A minibinder for an anti-anti-sigma factor

The target is an anti-anti-sigma factor from Gammaproteobacteria.

Target sequence: MIELHRNGQRLAIAGELTIYHAAEVHAALVPLYAETELDIDLSGVSEFDTSGVQVLLLAKREMAQAGHALRLSGHSQAVLDVFALLELGGLFGDPQLLPAGGAPA

Starting binder sequence: MKEKEKKLLERFFKIFGALPGPEDEEEAYKVYESFKEGMSKEEVKKFYKKYGKNYDFEDIDELADLIVKNFNKLKKYFEEAEKEVDNQ

All structures and binding outcomes here are computational predictions, not experimental measurements.

The starting binder is the initial template. Alanine in place of its Ile15, in helix 1, is likely detrimental to binding. Backbone hydrogen bonds to target Thr50 give way to glancing contact with Asp49 and Thr50, suggesting that the larger side chain helps position the backbone.

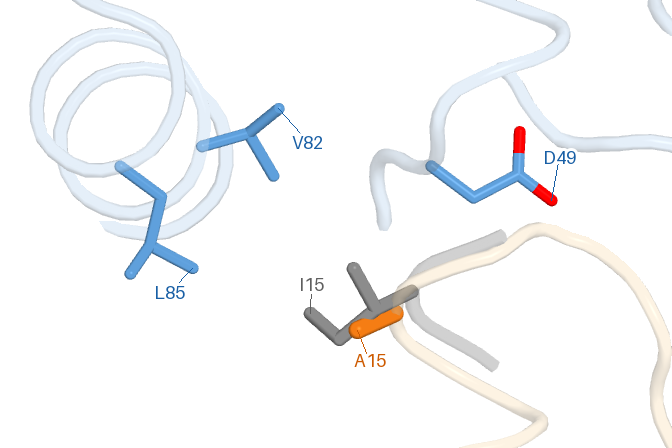
Alanine (orange) in place of Ile15 (gray), with target Asp49, Val82 and Leu85 (blue). The close-ups each come from a single predicted structure, whose polar contacts are dashed; the text goes by what most predictions agree on, which may be fewer bonds.

Aspartate in place of Glu62, with leucine in place of Val68, pushes predicted binding downward. In helix 4, the shorter acid trades packing against target Leu57 for a salt bridge to Arg61. Position 68 makes no lasting target contact either way, but its effect cannot be separated out.

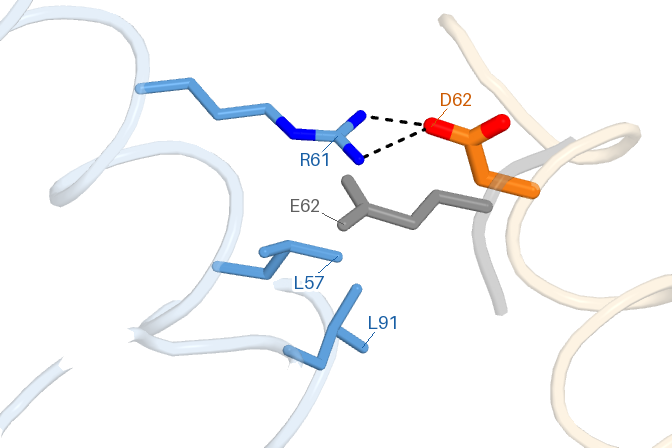
Aspartate in place of Glu62, with target Leu57, Arg61 and Leu91.

The design with aspartate in place of Leu74 is predicted to bind far more loosely. The leucine rests against target Leu85, whereas the mutant has no reliably modelled binding mode. A charge is probably costly to bury against this nonpolar surface.

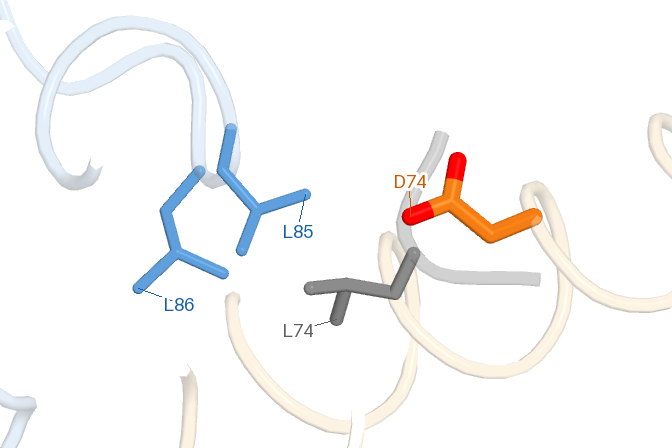
Aspartate in place of Leu74, with target Leu85 and Leu86.

Glycine in place of Ala18 and phenylalanine in place of Leu63 are together likely to impair binding. Residue 18 still grazes target Ile19, and residue 63 still lies against Thr50 and Gln54, but binder Phe57 loses target Ala22 and His26. Either a more flexible loop or the bulkier ring could be responsible.

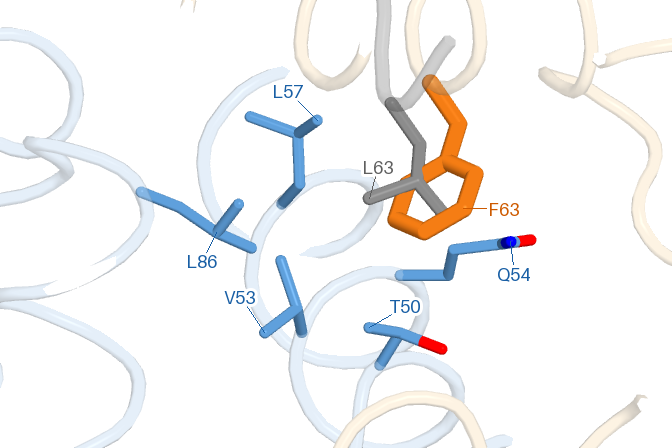
Phenylalanine in place of Leu63, with target Thr50, Val53, Gln54, Leu57 and Leu86.

Isoleucine in place of Leu66 moves predicted binding upward, and this design becomes the template. The side chain keeps target Leu88 and Leu91 and adds Leu57 and Leu86, while binder Tyr55 gains target Ala22 and Val55. Since the two amino acids are isomers, the advantage probably comes from shape.

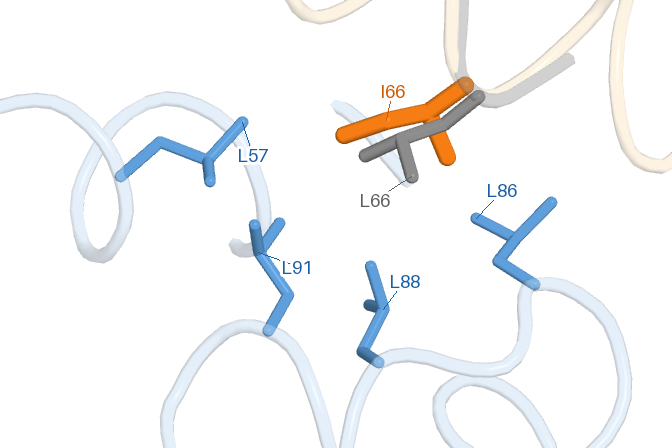
Isoleucine in place of Leu66, with target Leu57, Leu86, Leu88 and Leu91.

With tyrosine in place of Ile67 and phenylalanine in place of Tyr77, the design is expected to bind more loosely than the template. Position 67 loses its packing against target Leu86, while the ring at 77 stays on Leu85. This points toward position 67, though neither mutation is tested alone.

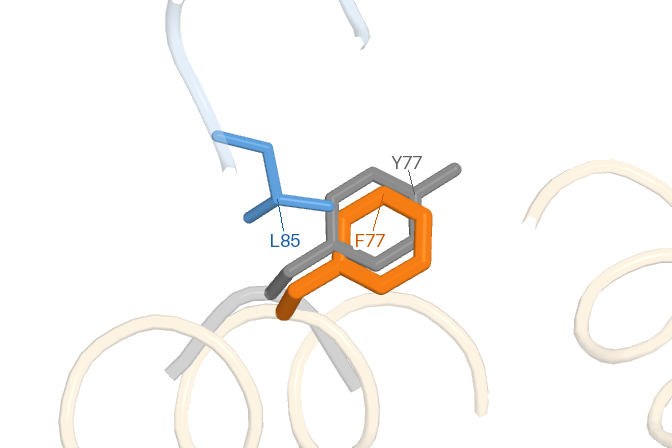
Phenylalanine in place of Tyr77, with target Leu85.

Tyrosine in place of Phe57, with glutamate in place of Asn70, is likely very detrimental to binding, and no dependable complex emerges. In the template, Phe57 touches target Ile19, Ser51 and Gln54, and Asn70 hydrogen-bonds to the backbone of target Leu86. Glutamate lacks the amide's hydrogen-bond donor, and tyrosine adds a hydroxyl to accommodate; either might disrupt the fit.

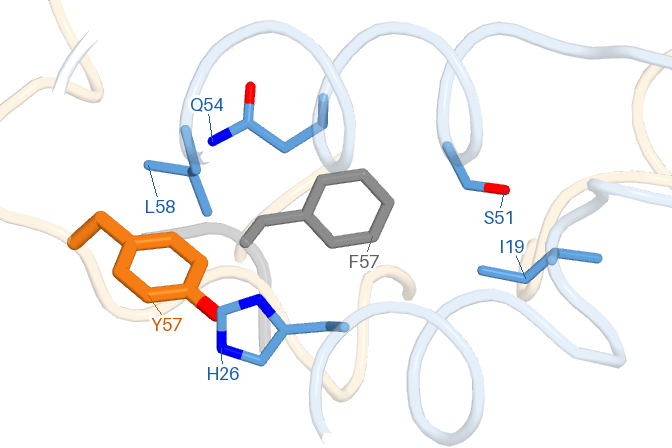
Tyrosine in place of Phe57, overlaid on the template's pose, with target Ile19, His26, Ser51, Gln54 and Leu58.

Glutamate in place of binder Asp86 leaves predicted binding essentially where it is. Neither acid is in steady contact with the target from the far end of helix 4, and the template keeps its aspartate.

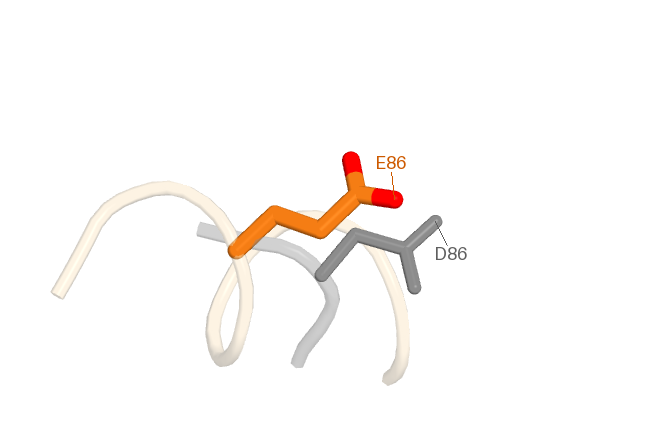
Glutamate in place of Asp86, with the template overlaid on the new pose and no target residue near enough to show.

The design containing valine in place of Ile15 and threonine in place of Tyr77 is computed to bind less tightly. Valine preserves backbone hydrogen bonding to target Thr50 but no longer packs against Leu85, which threonine only brushes. The smaller side chains seem to leave that leucine poorly covered.

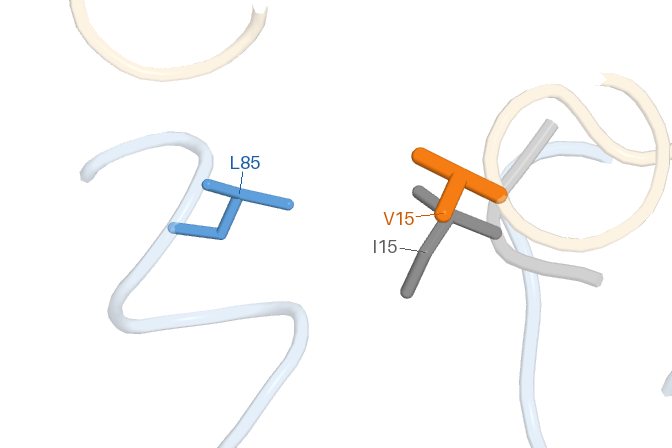
Valine in place of Ile15, with target Leu85.

Valine in place of Leu9, with isoleucine in place of Asp59, is likely beneficial for binding, and both enter the template. Position 9 stays off the interface. Asp59 touches target Leu58 and forms a salt bridge with Arg61, whereas isoleucine lies across Gln54, Leu57, Leu58 and Arg61. Binder Lys53 and Tyr55 also gain hydrogen bonds to target Gln54 and Ala23, respectively. Broader packing plausibly outweighs the lost ion pair.

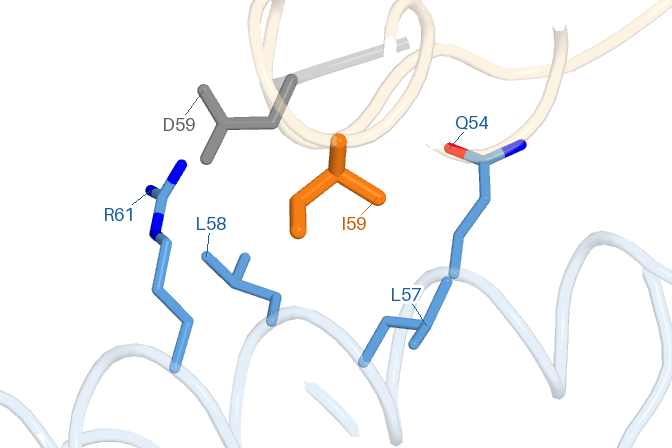
Isoleucine in place of Asp59, with target Gln54, Leu57, Leu58 and Arg61.

Serine in place of Ile60 pushes modelled binding downward. Hydrogen bonds replace packing against target Gln54, and binder Lys53 loses its hold on target Ile19 and Gln54. New hydrogen bonds must compete with water and may not repay these losses.

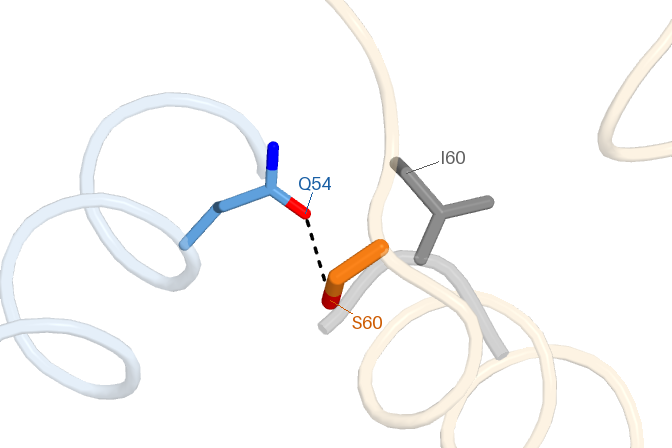
Serine in place of Ile60, with target Gln54.

The design with aspartate in place of Ile59 and leucine in place of Ile67 is predicted to bind more loosely. Leucine makes fuller contact with target Leu86, but position 59 exchanges its broad packing for a backbone hydrogen bond to Gln54, which is the likelier source of the decline.

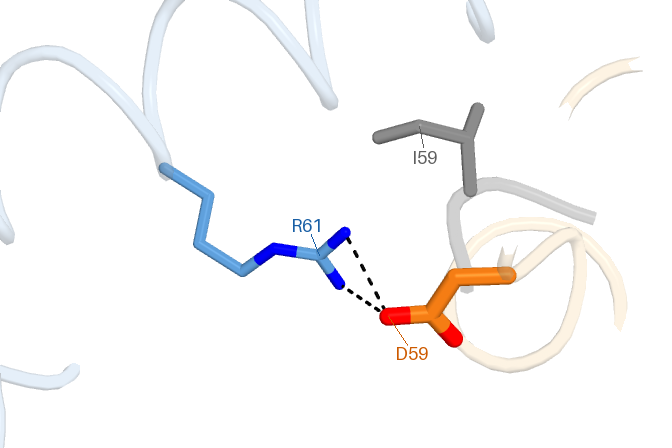
Aspartate in place of Ile59, with target Arg61 and the template overlaid on the new pose.

Leucine in place of Lys14 and tryptophan in place of Tyr51 are together likely unfavorable for binding. Lysine skirts target Glu47 and Asp49, while leucine skirts Asp49 and Thr50. Position 51 loses its faint contact with target Ile19, and binder Ile66 loses target Leu91. Removing a positive charge near acids may matter, but such marginal contacts do not settle the cause.

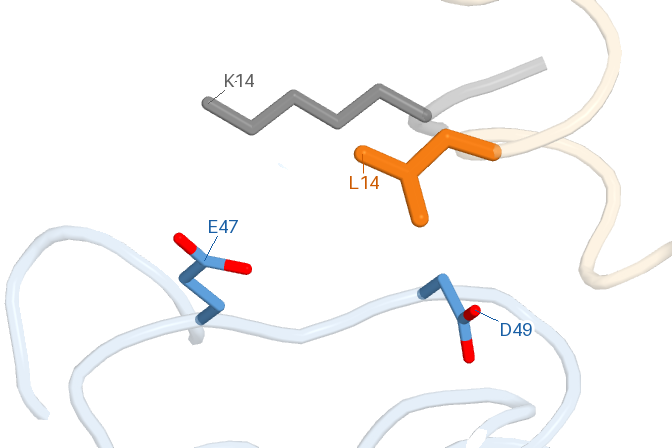
Leucine in place of Lys14, with target Glu47 and Asp49.

Methionine in place of Phe16 shifts predicted binding upward and joins the template. The backbone hydrogen bond from this position to target Thr50 persists, while its packing there disappears, as does a backbone bond from binder Ile15 to Thr50. The contacts do not explain the gain.

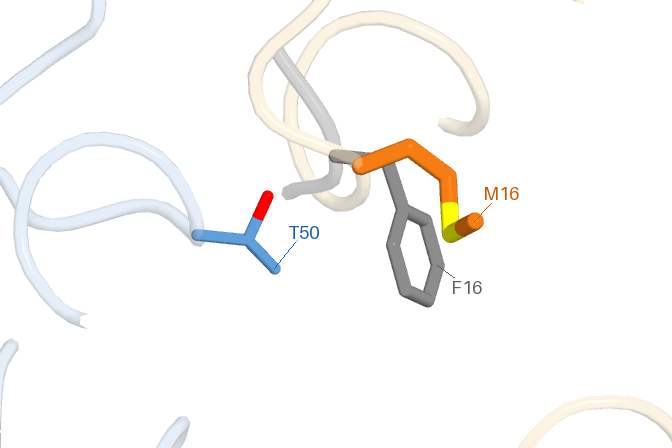
Methionine in place of Phe16, with target Thr50.

With aspartate in place of Ile59 as its only mutation, the design is expected to bind far more loosely. The salt bridge to target Arg61 returns, but packing across Gln54, Leu57 and Leu58 is lost, along with hydrogen bonds from binder Gly17, Lys53 and Tyr55. This comparison isolates position 59 and suggests that its nonpolar side chain supports the wider interface.

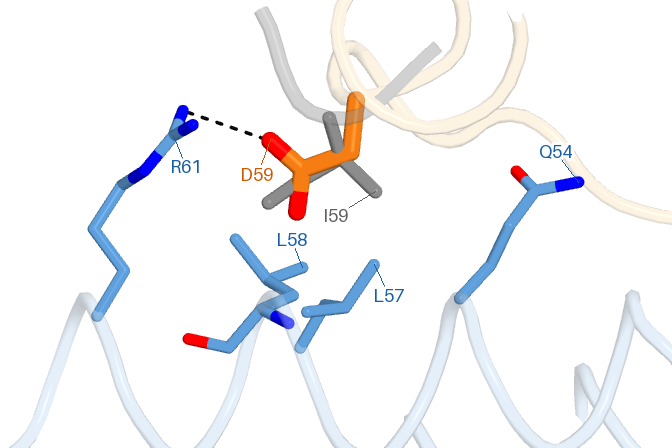
Aspartate in place of Ile59, with target Gln54, Leu57, Leu58 and Arg61.

Tryptophan in place of Tyr55, with valine in place of Asp56, is likely very harmful to binding, and the binder cannot be placed with confidence. Tyr55 nestles among target Ala22, Ala23, His26, Gln54 and Val55 and hydrogen-bonds to the Ala23 backbone. Binder Asp56 touches target Leu58 and pairs with Arg61. Tryptophan may be too large, and valine cannot form the salt bridge; either could contribute.

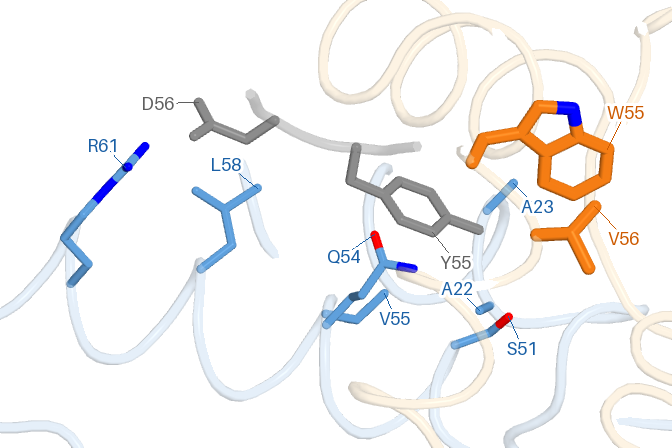
Tryptophan and valine in place of Tyr55 and Asp56, overlaid on the template's pose, with target Ala22, Ala23, Gln54, Val55, Leu58 and Arg61.

Glutamine in place of Gly52, with threonine in place of Ile60, sends computed binding downward. Glutamine packs against target Ile19 and hydrogen-bonds to Gln54, but threonine scarcely reaches Gln54, and binder Gly17, Lys53 and Tyr55 lose hydrogen bonds. As with serine, a smaller, polar residue at 60 may be the liability, although replacing glycine could also strain the loop.

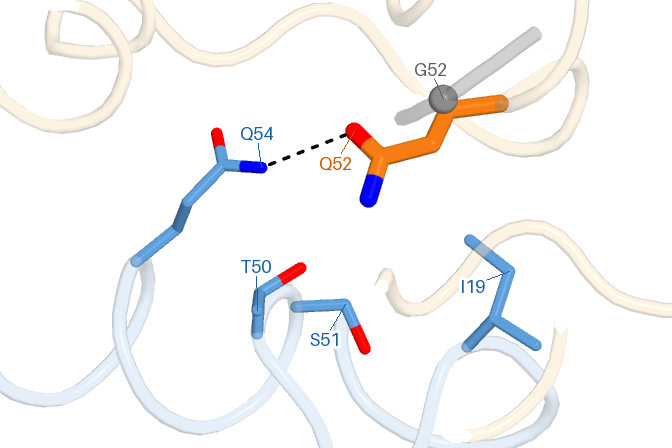
Glutamine in place of Gly52, with target Ile19, Thr50, Ser51 and Gln54.

The best design overall carries valine in place of Leu9, methionine in place of Phe16, isoleucine in place of Asp59 and isoleucine in place of Leu66. It is predicted to bind far better than the starting binder, through a confidently modelled interface.

Final binder sequence: MKEKEKKLVERFFKIMGALPGPEDEEEAYKVYESFKEGMSKEEVKKFYKKYGKNYDFEIIDELADIIVKNFNKLKKYFEEAEKEVDNQ

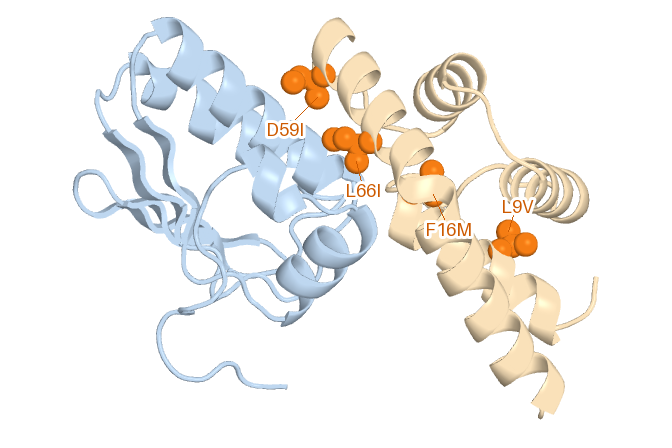
The final complex, with the target pale blue, the binder pale orange and side chains that differ from the start as orange spheres.

The predictions favor a binder that covers the target's leucines with well-fitted nonpolar side chains along helix 4. Isoleucine suits position 59, against target Leu57 and Leu58, and position 66, against Leu86, Leu88 and Leu91. Binder Ile60 and Leu63 lie against target Gln54, while Leu74 and Tyr77 cover target Leu85.

Around this core, the favored design keeps Tyr55 beside target Ala23, Asp56 paired with target Arg61, and Asn70 bonded to the backbone of target Leu86. Its Met16 and Gly17 offer backbone hydrogen bonds to target Thr50 and Ser51. The predictions disfavor aspartate at 59 or 74 strongly, and also disfavor alanine at 15 and small polar residues at 60. Larger aromatic side chains at 55, 57, 63 and 67 warrant caution, though that evidence comes only from paired mutations.